The target is the SprT-like domain-containing protein from Candidatus Woykebacteria.

Target sequence: MVQINKVYVRFGRTSRTRFGSIRLRSEDNSTLIMVTRMFQNPAFPEEVVDHTLAHELVHYIHGFSSPYPRLHKFPHRGGIIDKEMKDRGMGNLVSYYRKWVNLYAKTL

Starting minibinder sequence: QEEEEEEEIVVDPNDPEIDKQIEEEERREGERAALFMKRLLFVLVQFGVIPEESLSPEVQEFIRKKREKYQ

Every structure here is predicted, and every binding outcome is inferred from those predictions rather than measured.

## Design 1: Glu8 and Val49

Would you expect leucine in place of Glu8, with tyrosine in place of Val49, to help this binder engage the target? No, the pair is predicted to hinder engagement and is dropped. Glu8 lies against target Tyr8 and Arg10 and forms salt bridges with Arg10 and Arg25, whereas leucine only grazes the surface. The tyrosine gains contacts with target Met1, Ile4, Tyr60, Ile61 and Tyr68, but added contact need not be favourable. Either mutation could be responsible.

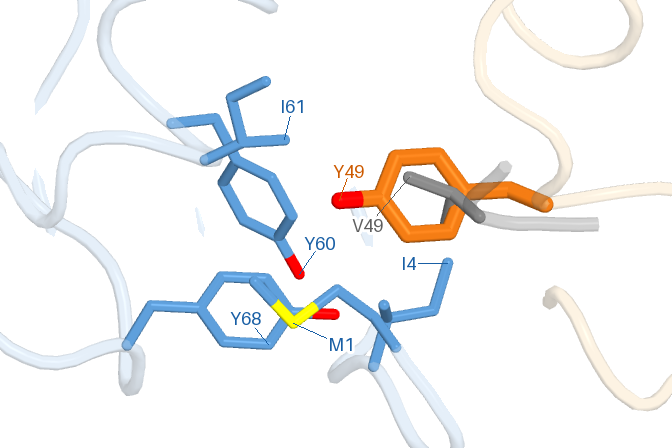
Tyrosine in place of Val49 near target Ile4, Tyr60, Ile61 and Tyr68, with the old side chain gray, the new one orange and target residues blue. Here and below, any dashes link polar atoms that lie close in one sampled model; only those that persist from model to model count as bonds in the text.

## Design 2: Glu6

How would you characterise the effect of aspartate in place of Glu6? Neutral: predicted binding is about the same, and Glu6 stays. This loop residue only brushes target Arg10, Phe11 and Arg37, so the shorter acid probably gives up little by losing touch.

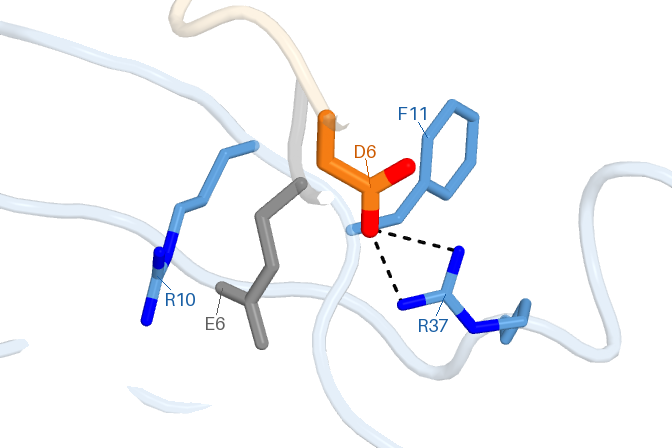
Aspartate in place of Glu6, with target Arg10, Phe11 and Arg37.

## Design 3: Val11 and Phe47

Would isoleucine in place of Val11, with serine in place of Phe47, make the binder bind any differently? No, the prediction is essentially the same, and neither is kept. Position 11 retains its backbone hydrogen bond to target Val7. Serine gives up the ring's packing against target Ala54, Leu57, Val58, Arg88 and Met90, keeping the Ile61 contact and a backbone hydrogen bond to Arg88. New contacts elsewhere, including binder Val10 against target Lys6, may compensate.

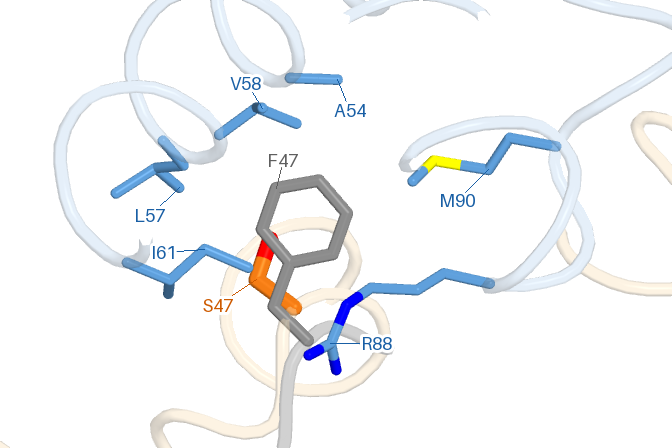
Serine in place of Phe47, with target Ala54, Leu57, Val58, Ile61, Arg88 and Met90.

## Design 4: Glu4

Relative to the best design so far, does aspartate in place of Glu4 give a tighter or a looser binder? Neither; computed affinity is about level, so Glu4 remains. A salt bridge to target Arg37 disappears, suggesting that this loop pairing contributes little.

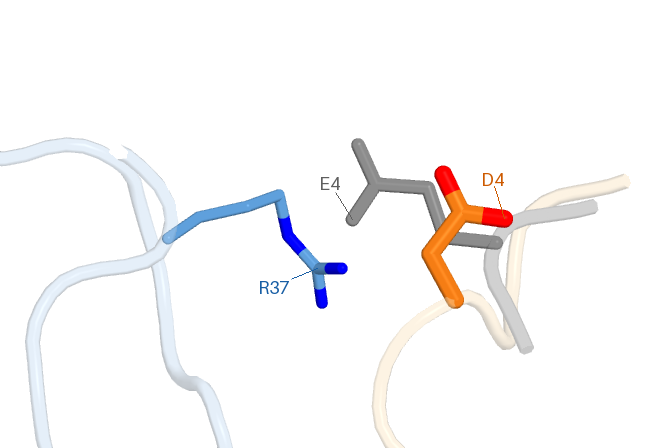
Aspartate in place of Glu4, with target Arg37.

## Design 5: Val10

True or false: methionine in place of Val10 strengthens binding? False; modelled binding is essentially unchanged, and valine stays. Both side chains rest against target Tyr8 from the binder's strand, and the extra length appears to add nothing.

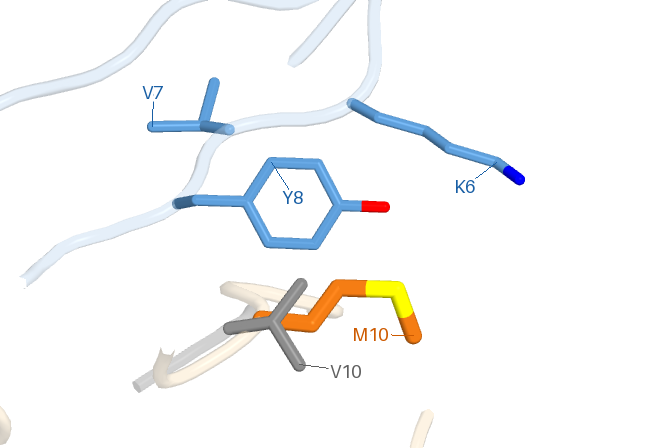
Methionine in place of Val10, with target Lys6, Val7 and Tyr8.

## Design 6: Arg32 and Val43

Would you expect glutamine in place of Arg32, with leucine in place of Val43, to help engagement? Yes, they are predicted to help, and both are carried forward. Position 32 loses a glancing contact with target Gln40. Leucine keeps valine's contacts with target Leu53, Ala54 and Leu57 and also reaches Met90. It generally suits a helix better than valine and may fit this hydrophobic patch better, although this design cannot separate the two mutations.

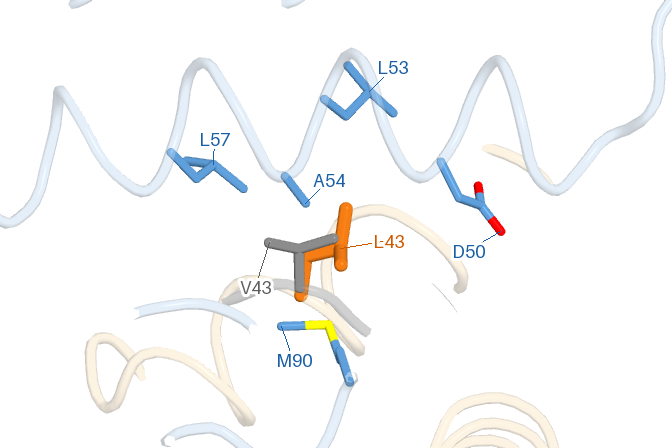
Leucine in place of Val43, with target Leu53, Ala54, Leu57 and Met90.

## Design 7: Glu3 and Glu8

Would proline in place of Glu3, with asparagine in place of Glu8, change how the best design so far binds? No, hardly at all in the prediction, and neither is adopted. Position 3 has no lasting target contact either way. Asparagine still lies against target Tyr8 and Arg10 but loses the salt bridge to Arg25, so a charge at binder position 8 seems dispensable here.

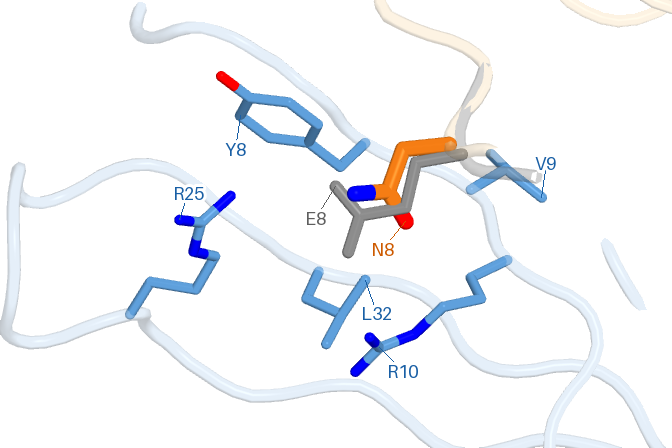
Asparagine in place of Glu8, with target Tyr8, Arg10 and Arg25.

## Design 8: Glu7

Does asparagine in place of Glu7 make a tighter or a looser binder? Tighter, by prediction, and this becomes the best design so far. Both residues merely skim target Val9 and Arg10, and binder Phe36 loses contact with target Val49. The contacts do not explain the gain.

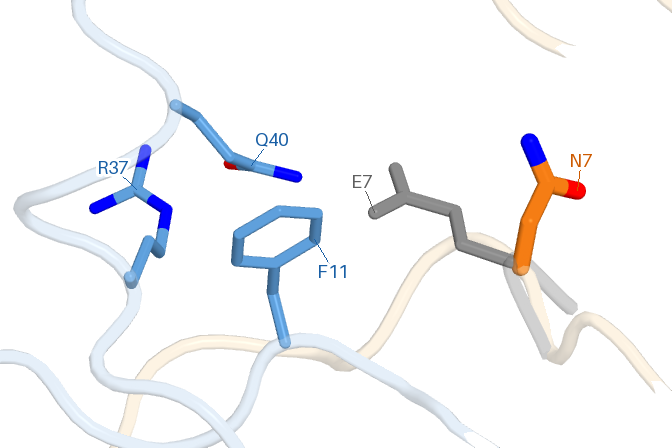
Asparagine in place of Glu7, with target Phe11, Arg37 and Gln40.

## Design 9: Glu8 and Arg39

True or false: leucine in place of Glu8, with phenylalanine in place of Arg39, strengthens binding? False; predicted binding gets much weaker, and both are discarded. Leucine still touches target Tyr8 and Arg10 but cannot form the salt bridges to Arg10 and Arg25. Phenylalanine trades a salt bridge with target Asp50 for packing against Asp50 and Leu53. Covering that acid with a nonpolar ring may be costly, though neither mutation is tested alone.

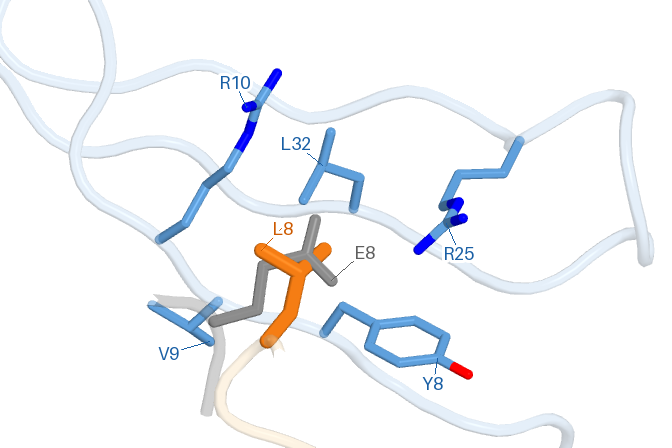
Leucine in place of Glu8, with target Tyr8, Arg10 and Arg25.

## Design 10: Ile9

What effect does phenylalanine in place of Ile9 have on binding? A neutral one in the model, so isoleucine stays. The backbone hydrogen bond to target Val9 persists, and the ring adds a contact with target Phe11 that brings no evident benefit.

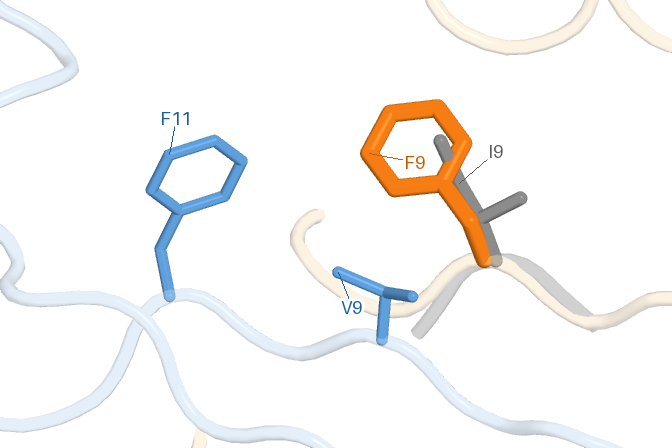
Phenylalanine in place of Ile9, with target Val9 and Phe11.

## Design 11: Glu6

Would aspartate in place of Glu6, now beside binder Asn7, alter binding? No, computed binding is again much the same, and the mutation is left out. Only a faint contact with target Gln40 is lost, consistent with a peripheral position.

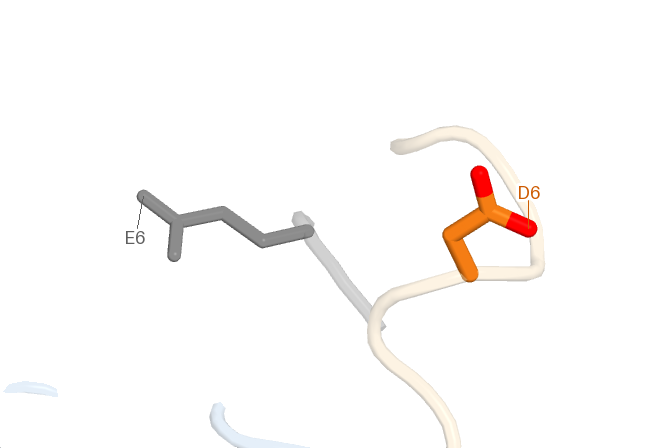
Aspartate in place of Glu6, with the old binder laid onto the new pose and no target residue close enough to draw.

## Design 12: Glu8 and Ile9

With threonine in place of Glu8 and glutamine in place of Ile9, is the binder tighter or looser than the best design so far? Looser, by prediction, so neither is kept. Threonine preserves packing with target Tyr8 and Arg10 but loses the salt bridges, while glutamine keeps the backbone bond to target Val9. Since uncharged asparagine is tolerated at binder position 8, lost charge is an incomplete explanation. Threonine's shape or a polar side chain at position 9 may matter.

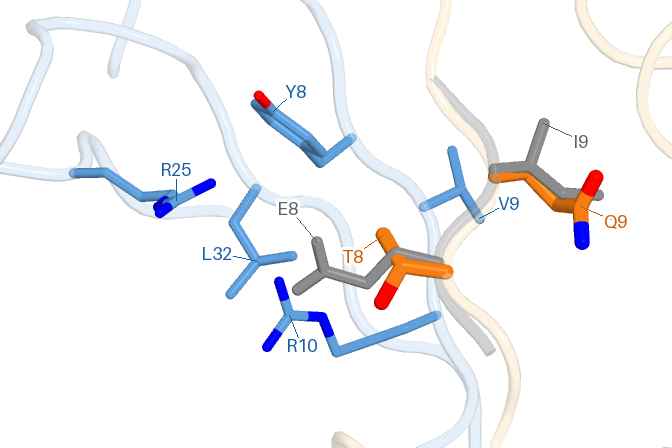
Threonine in place of Glu8 and glutamine in place of Ile9, with target Tyr8, Val9, Arg10 and Arg25.

## Design 13: Glu5

True or false: lysine in place of Glu5 strengthens binding? False; predicted binding scarcely moves, and Glu5 remains. Neither residue makes a stable target contact, which probably explains why reversing the charge matters so little.

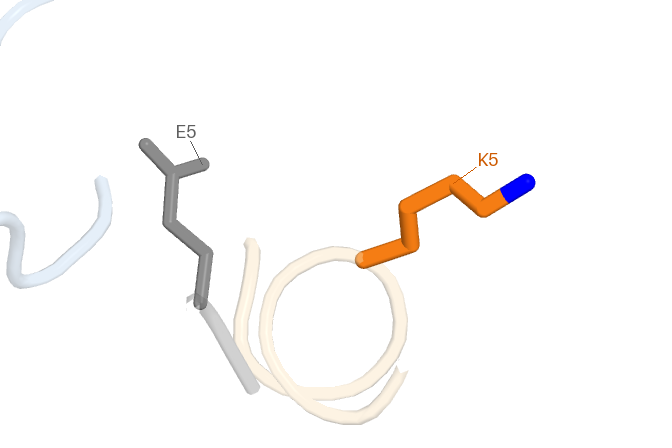
Lysine in place of Glu5, with the old binder overlaid on the new pose and no target residue near enough to show.

## Design 14: Val10

Would you expect proline in place of Val10 to help engagement? No, it is predicted to hinder it greatly, and valine is retained. Proline touches target Tyr8 but no longer Lys6. Binder Ile9 and Val11, on either side, pair their backbones with target Val9 and Val7. Unlike valine or methionine, proline has a constrained backbone and no amide hydrogen, so it probably strains this strand.

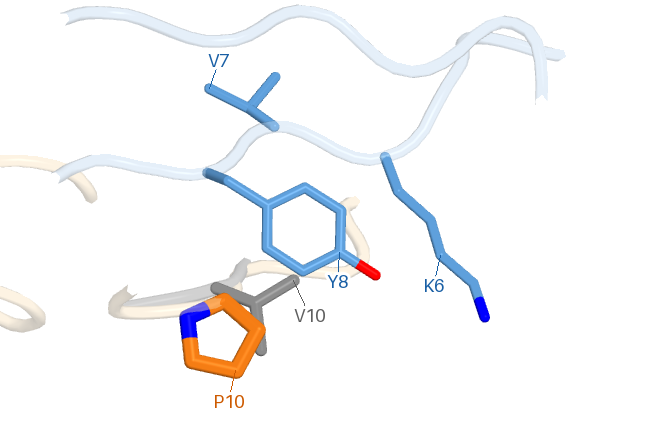
Proline in place of Val10, with target Lys6, Val7 and Tyr8.

## Design 15: Glu2 and Gln71

How would you characterise glutamine in place of Glu2, together with aspartate in place of Gln71? Neutral: modelled binding holds steady, and neither is taken forward. Position 2 stays without a settled contact. Aspartate keeps the backbone bond to target Gly89, packs against that residue and adds a backbone hydrogen bond to target Asn92, apparently for little return.

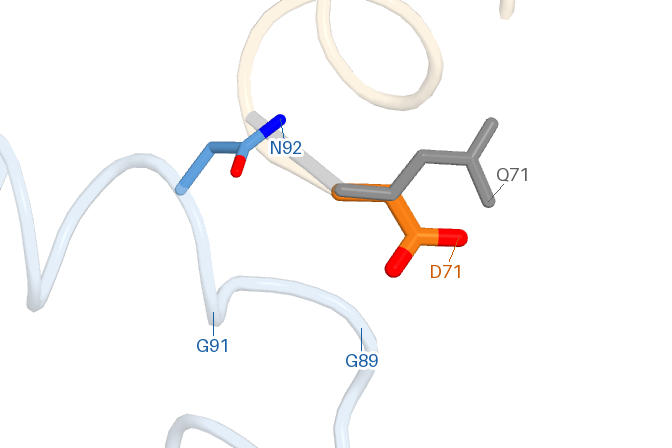
Aspartate in place of Gln71, with target Gly89, Gly91 and Asn92.

## Design 16: Leu43

Would isoleucine in place of Leu43 make the binder bind any differently? Yes, far more weakly in the prediction, so leucine stays. Both isomers contact target Leu53, Ala54 and Leu57, so the contacts alone do not explain the drop. Isoleucine, like the original valine, branches right next to the backbone, which may suit both the binder's helix and this patch less well.

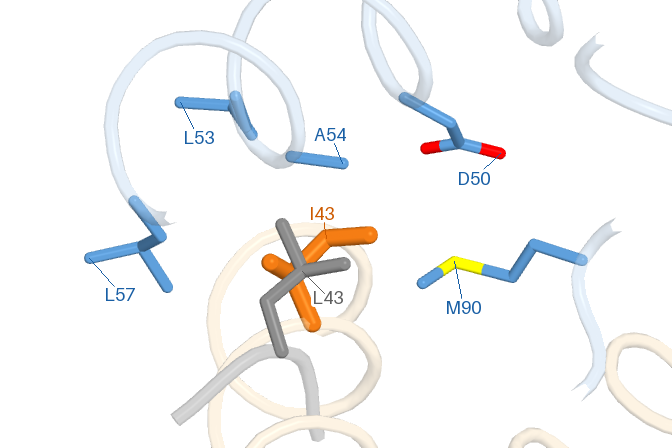
Isoleucine in place of Leu43, with target Leu53, Ala54, Leu57 and Met90.

## Design 17: Leu44 and Phe47

Does serine in place of Leu44, with tyrosine in place of Phe47, give a tighter or a looser binder? Much looser, as computed, and both are rejected. Serine loses leucine's contact with target Leu57. Tyrosine keeps the ring's contacts and adds a hydrogen bond to the backbone of target Ala54. The cost could come from lost packing at position 44, from burying a hydroxyl among largely nonpolar residues, or from both.

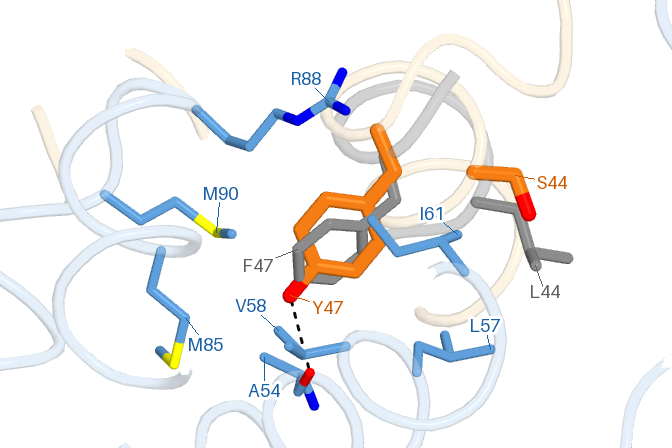
Serine in place of Leu44 and tyrosine in place of Phe47, with target Ala54, Leu57, Val58, Ile61, Arg88 and Met90.

## What the target wants

The best design overall is design 8, which carries asparagine in place of Glu7, glutamine in place of Arg32 and leucine in place of Val43. It is predicted to bind far better than the start, with a confidently modelled interface.

Final sequence: QEEEEENEIVVDPNDPEIDKQIEEEERREGEQAALFMKRLLFLLVQFGVIPEESLSPEVQEFIRKKREKYQ

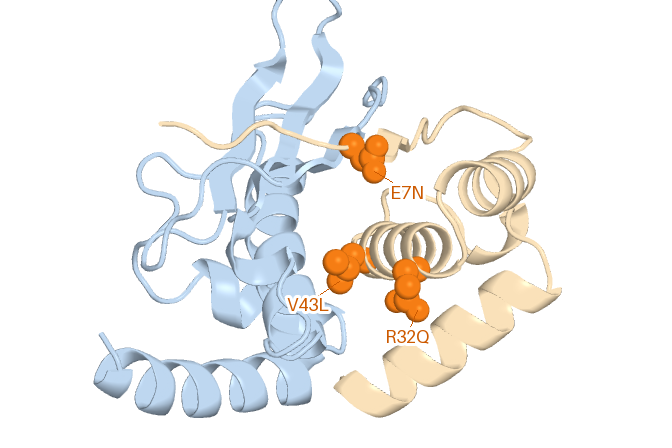
The whole final complex, with the target pale blue, the binder pale orange and side chains that differ from the start as orange spheres.

The predictions favour a binder strand at positions 9 to 11 that pairs with target Val7 and Val9. Hydrophobic side chains suit it: isoleucine or phenylalanine at 9, and valine or methionine at 10, where proline should be avoided. Just before it, they favour asparagine over glutamate at 7, and glutamate or asparagine at 8 against target Tyr8 and Arg10. Designs with leucine or threonine at 8 fare worse, though each carries a second mutation.

On the target's helical face, they favour leucine at binder position 43 against Leu53, Ala54 and Leu57, and strongly disfavour isoleucine there. Binder Phe36, Leu40, Leu44 and Phe47 extend this hydrophobic surface. Serine at 47 is tolerated in one paired design, but serine at 44 with tyrosine at 47 is a combination to avoid.

Nearby, binder Arg39 pairs with target Asp50 and is safest left positive. Binder Lys66 and Lys69 meet the acidic patch of target Glu46 and Glu47, and binder Tyr70 hydrogen-bonds to target Asp50 and the backbone from Gly91 to Leu93, although these three binder positions are untested. The mutations tried at positions 2 to 6 and 71 make little predicted difference, and an extra contact is not by itself a sign of a better design.